# Reshaping a nanobody against an XRE family regulator

The target is an XRE family transcriptional regulator from Ammonifex degensii.

Target sequence: MKLTRLKLLRLRRGLTCAEVARKLGYQRTYLSAIENGSVRAGEALRKTLAHFFACGEHELFDESGYARPE

Starting nanobody, numbered sequentially along the chain: QVQLQESGGGLVQAGGSLRLSCAASGRTFGIIMRGWFRQAPGKEREFVAAVLTASGRTYNADSVKGRFTISRDNAKNTVSLQMNSLKPEDTAVYYCAAFKYNPSTDDVDRYWGQGTQVTVSS

Co-folded model of the target and the binder:
């Protein structure tokens, strides 16, 4: 299991992946795949997550839209 | 599956120190991060400090940086939080947390202790 910056931010908020997915209106399995860097995040999701965690998109995602490693 | 027990809370004057400890038992294999959170009355539980199991890297909330130090003893399955220069705003219930990888969901399960009260008087 690889720890990404996005996963770490979620864990530091004390939230489960299911809780975040519910709050943002996404499927848990989709968010999990994004968070693990397995699936590219589209522009809308990248902006939504950056806003939710109060940080920059480039802190969370590389230029191709994949979650950055910690 | 994972049981967490905090100890070391109490009443202390501002400027004082406390050391919290957290013992983990049960099925602890696969824990990737241990940490401390706190919750003041009427507020959301907030992050305080964490340590990564694999690297030993630590993280602190800005509000406690330079005053609190998280440490671990993997052989004893314990983490500790040394809290120095305590302020009244540090008053809260402090919760030990463990985050364990669950391969069935490809996600992380979260475990909490019962909490220990820390009260800092002026």

Every structure and outcome here reflects how a prediction model sees the interface, and none comes from an experiment.

## CDR3 and the neighbouring loops

What does Asp107Glu do in the binder's CDR3?

It is predicted to improve binding and is kept. Asp107 forms a salt bridge with target Arg10, whereas Glu107 pairs with target Arg28. The charge is unchanged, so the extra methylene probably lets the carboxylate reach a more favourable position.

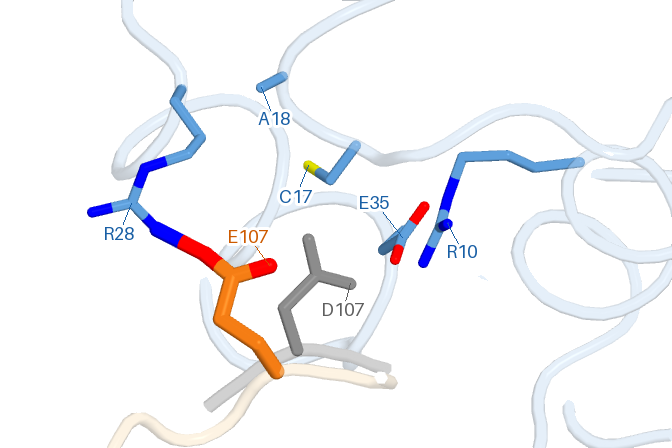
Asp107Glu, with the old side chain in gray, the new one in orange and target residues, including Arg10 and Arg28, in blue. Only one of the repeated predictions is pictured each time, with dashes for its possible hydrogen bonds; some don't hold up in repeat predictions, and the text doesn't count them.

How does Ile32Lys/Leu52Gly/Glu107Pro/Val108Phe, spanning all three CDRs, compare?

It is predicted to bind far worse and is dropped. Binder residues 32, 52 and 108 previously rest against target Met1, Leu3 and Leu11, respectively, but the variant cannot be placed reliably. Disturbed hydrophobic packing or removal of the acid at 107 could be responsible; the trial cannot separate them.

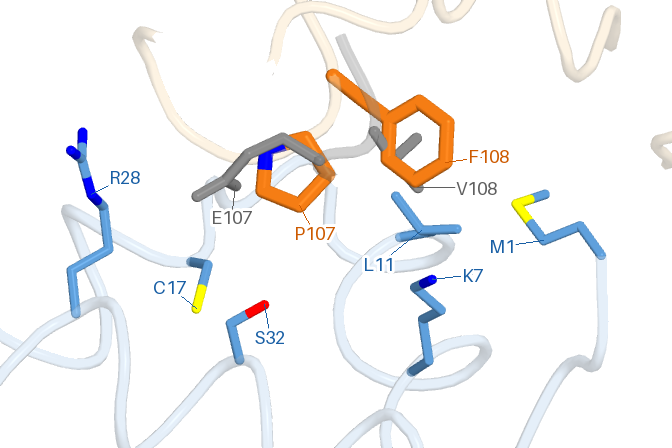
Glu107Pro/Val108Phe near target Met1, Leu11 and Arg28.

What follows from Arg110Ile, near the end of CDR3?

The modelled interaction gets stronger, so the swap stays. Arg110 hydrogen bonds to the backbone of target Gly14 and pairs with target Glu19. Ile110 instead lies against target Gly14 and Leu15, while binder Arg45 takes over the backbone bond. This target loop seems to suit compact, nonpolar packing.

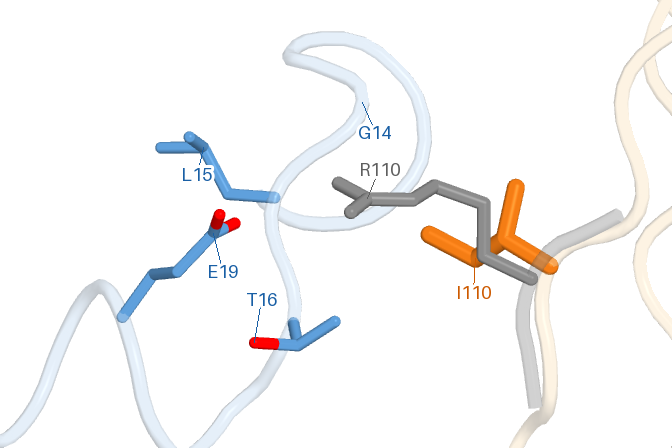
Arg110Ile beside target Gly14, Leu15, Thr16 and Glu19.

What does Ala54Ser do in CDR2?

Predicted binding is about the same, and alanine stays. Neither residue keeps in contact with the target, so the added hydroxyl presumably has no partner there.

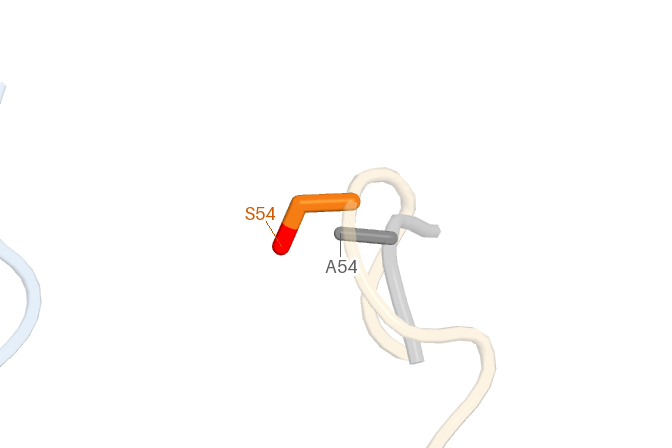
Ala54Ser, with no target residue near enough to draw.

## Around target Met1 and Leu11

How does Asn102Asp/Ser104Glu/Thr105Ile/Val108Ile, all in CDR3, fare?

It comes out ahead in the prediction and becomes the best design so far. Ile108 keeps valine's contact with target Leu11 and also reaches Met1. The backbones of binder residues 105 and 106 now hydrogen bond to target Arg28, which loses its salt bridge with binder Glu107. Binder Asp106 also bonds to target Ser32, and binder Arg45 releases target Gly14. Residues 102 and 104 make no lasting contact. Fuller packing and a resettled loop may both contribute, but this trial isolates no single swap.

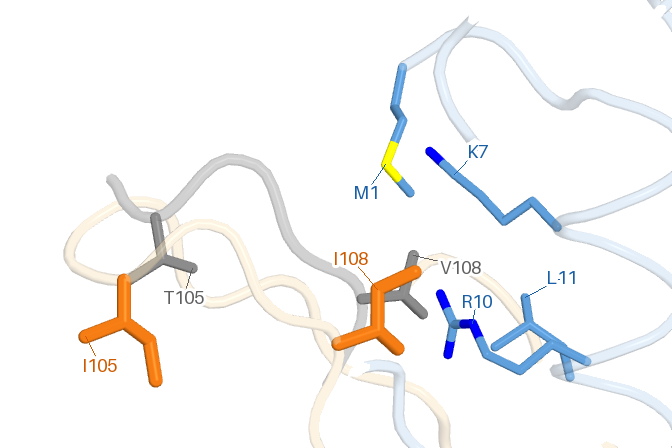
Thr105Ile/Val108Ile with target Met1, Lys7, Arg10 and Leu11.

What happens with Ile32Tyr in CDR1?

It is predicted to weaken binding, so isoleucine remains. Both side chains touch target Met1, leaving the difference unexplained by the contacts.

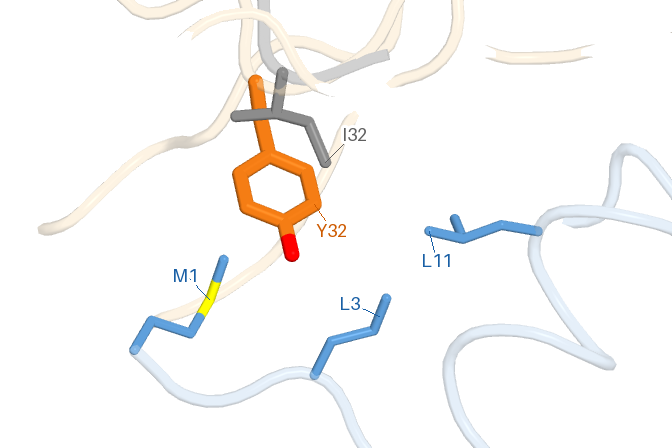
Ile32Tyr near target Met1, Leu3 and Leu11.

What comes of adding a charge to CDR3 with Ile108Asp?

The prediction is roughly level, and Ile108 stays. Aspartate gives up packing against target Met1 and Leu11, but forms a salt bridge with target Arg10, touches Thr16 and hydrogen bonds to the Cys17 backbone. Neighbouring contacts shift too. The new polar interactions apparently offset what is lost.

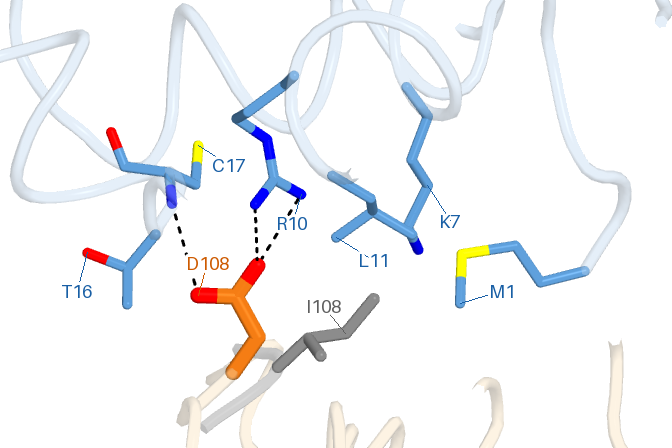
Ile108Asp among target Met1, Arg10, Leu11, Thr16 and Cys17.

## The aromatic residues and the middle of CDR3

How does Tyr59Ile/Phe99Asp/Tyr101Ile, in CDR2 and CDR3, affect the complex?

The modelled interaction gets much weaker, and the swaps are discarded. Beforehand, binder Tyr59 touches target Leu8 and hydrogen bonds to Glu70, while binder Phe99 and Tyr101 cover target Leu11 and Met1. Afterwards, no dependable arrangement emerges. At least one of these rings probably anchors the interface.

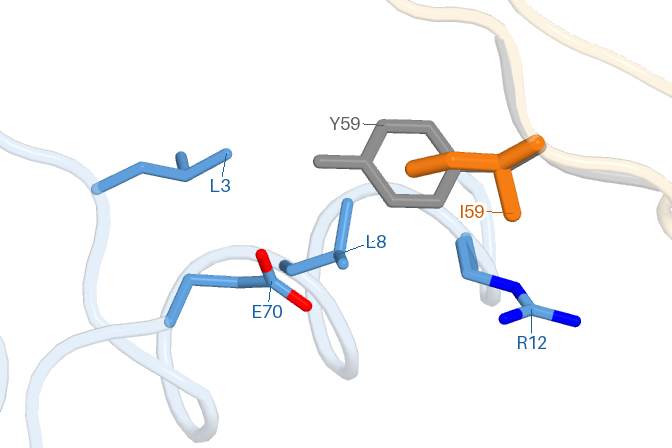
Tyr59Ile, with the variant laid onto the earlier design's pose, near target Leu3, Leu8, Arg12 and Glu70.

Where does Phe29Asp/Arg34Met/Ile105Asp/Asp106Pro, in CDR1 and CDR3, leave the design?

It falls far behind in the prediction and is set aside. Binder residues 29 and 34 have no stable target contact in either form. Asp105 loses the backbone bond to target Arg28, and Pro106 merely leans on that arginine, without aspartate's bonds to Arg28 and Ser32. Binder Glu107 also loses its hold on target Cys17. Proline restricts the backbone and lacks an amide hydrogen, so it may distort the loop, though it is not tested alone.

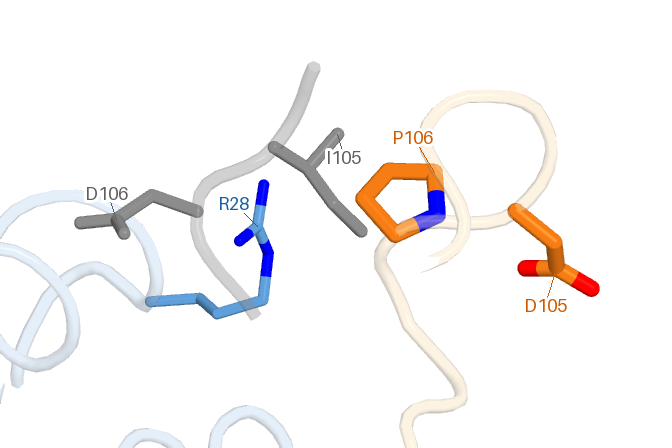
Ile105Asp/Asp106Pro beside target Arg28, with the old binder laid onto the new pose.

What about Gly30Arg/Arg34Met/Tyr101Trp, in the same loops?

This variant is predicted to bind better, and all three swaps are carried forward. Trp101 covers target Met1 as tyrosine does, and binder Asp106 gains a hydrogen bond to target Asn36. The larger ring may fit the methionine better. Residues 30 and 34 still lack steady contacts, but could act indirectly through loop shape.

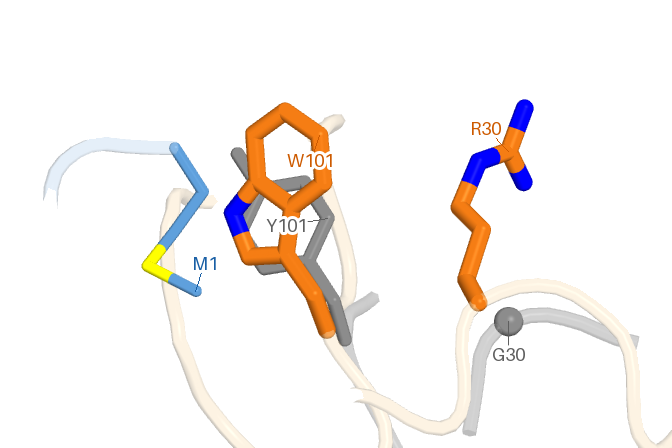
Gly30Arg/Tyr101Trp with target Met1.

## CDR3 against the Leu11 helix and the adjoining loop

What does a ring do in CDR3, through Ile108Tyr?

It is predicted to impair binding severely and is not kept. In the best design so far, Ile108 sits against target Lys7 and Leu11; tyrosine retains only Leu11. Binder Glu107 gains a salt bridge with target Arg10, but hydrogen bonds to target Asn36 and Ala18 disappear. The bulky ring probably displaces its neighbours.

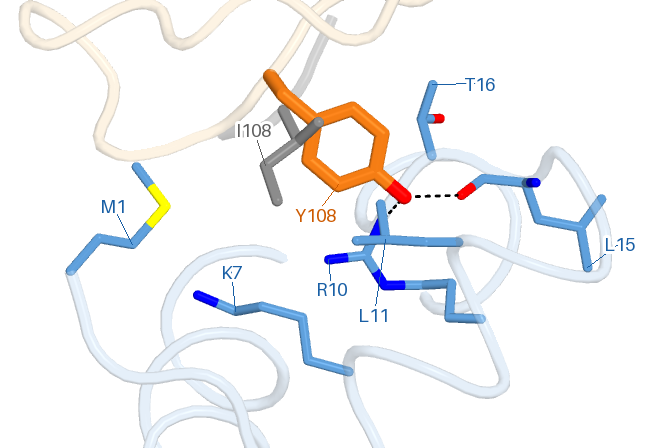
Ile108Tyr near target Lys7, Arg10 and Leu11.

How does Phe99Thr, early in CDR3, turn out?

Predicted binding is far worse, so Phe99 stays. Phenylalanine lies against target Leu11, whereas the threonine variant has no trustworthy placement. Small, polar threonine likely cannot replace that hydrophobic surface. Losing this ring might also suffice to explain the earlier trial containing Phe99Asp.

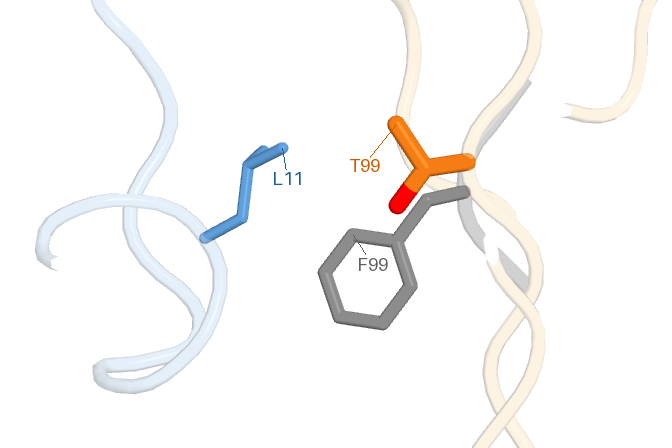
Phe99Thr beside target Leu11.

What results from Phe99Gln/Ile105Gly/Glu107Arg/Ile108Leu within CDR3?

The combination is predicted to weaken binding greatly and is dropped. The model finds no convincing complex. Besides removing Phe99, the swaps reverse the charge of Glu107, which otherwise nestles against target Thr16 and Cys17 and bonds to the backbone of Cys17 and Ala18. Arginine cannot accept hydrogen bonds as a carboxylate does, but each swap's share is unknown.

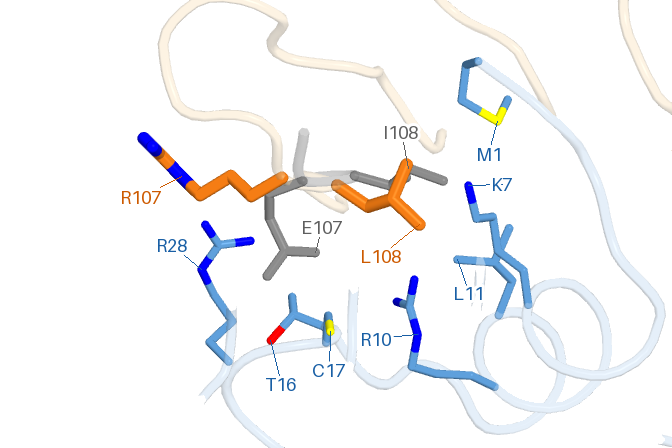
Glu107Arg/Ile108Leu, with the variant laid onto the earlier design's pose, near target Lys7, Leu11, Thr16 and Cys17.

How does a neutral polar side chain fare, with Ile108Asn?

The modelled interaction becomes far weaker, and isoleucine is retained. Asn108 touches target Lys7 but not Leu11, while binder Asp106 and Glu107 lose target Ser32 and Thr16, respectively. Unlike aspartate, asparagine has no charge to pair with target Arg10, which may leave the lost packing uncompensated.

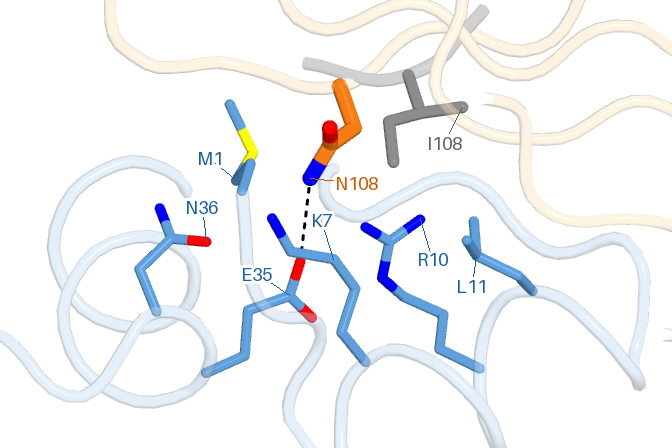
Ile108Asn with target Lys7, Arg10 and Leu11.

What does Ile110Tyr do toward the end of CDR3?

It comes out far behind in the prediction and is discarded. Ile110 fits against target Gly14, Leu15 and Thr16. Tyrosine trades Gly14 for Leu11 and adds hydrogen bonds to target Arg10 and the Leu15 backbone. However, binder Ile105 and Asp106 lose their bonds to target Arg28 and Ser32. The local gains seem to cost the loop its wider fit.

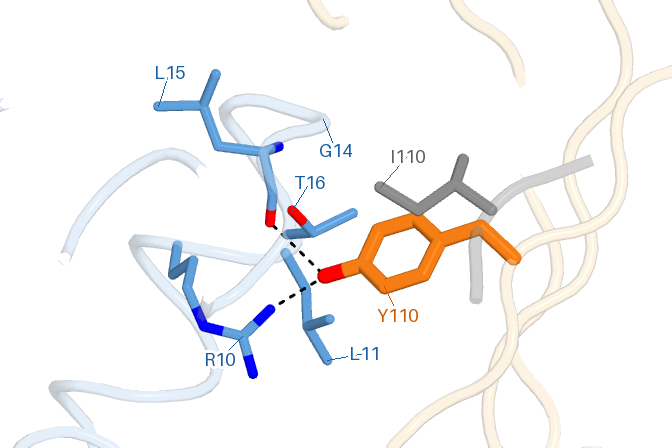
Ile110Tyr among target Arg10, Leu11, Gly14, Leu15 and Thr16.

What happens when Ile108Val restores the starting residue?

The design is predicted to bind worse, so Ile108 stays. Valine keeps target Leu11 but misses Lys7, and neighbouring binder residues lose target Ser32 and Thr16. This isolated swap suggests that isoleucine's extra carbon helps seat the loop.

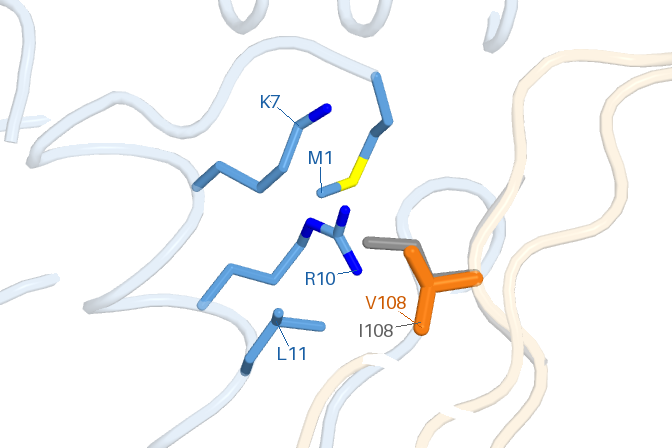
Ile108Val near target Lys7 and Leu11.

## The whole interface

The best design overall carries Gly30Arg/Arg34Met/Tyr101Trp/Asn102Asp/Ser104Glu/Thr105Ile/Asp107Glu/Val108Ile/Arg110Ile. It is predicted to bind far better than the starting nanobody, with a confidently modelled interface.

Final sequence: QVQLQESGGGLVQAGGSLRLSCAASGRTFRIIMMGWFRQAPGKEREFVAAVLTASGRTYNADSVKGRFTISRDNAKNTVSLQMNSLKPEDTAVYYCAAFKWDPEIDEIDIYWGQGTQVTVSS

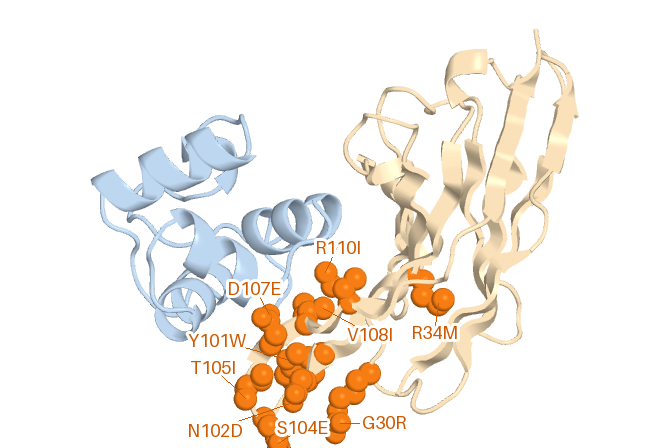
The final complex, with the target in pale blue, the binder in pale orange and side chains that differ from the start as orange spheres.

The predictions favour hydrophobic cover for target Met1 and Leu11. Binder Phe99 has the clearest support, joined by Ile32 and Ile108, while Trp101 is favoured only as part of a group. Aspartate roughly matches isoleucine at 108 in an earlier design, apparently by finding polar partners.

Along target residues 14 to 18, they favour isoleucine at binder position 110 and glutamate at 107, with the binder's 105 backbone and Asp106 placed to hydrogen bond to target Arg28, Ser32 and Asn36. Binder Met33, Phe37, Phe47, Leu52, Tyr59 and Trp112 supply further packing, and Arg57 pairs with target Glu70, though none is tested alone.

They disfavour removing the ring at 99, placing tyrosine at 32, 108 or 110, and using asparagine or valine at 108. Above all, they favour side chains that fit their own site while preserving the contacts of the rest of CDR3.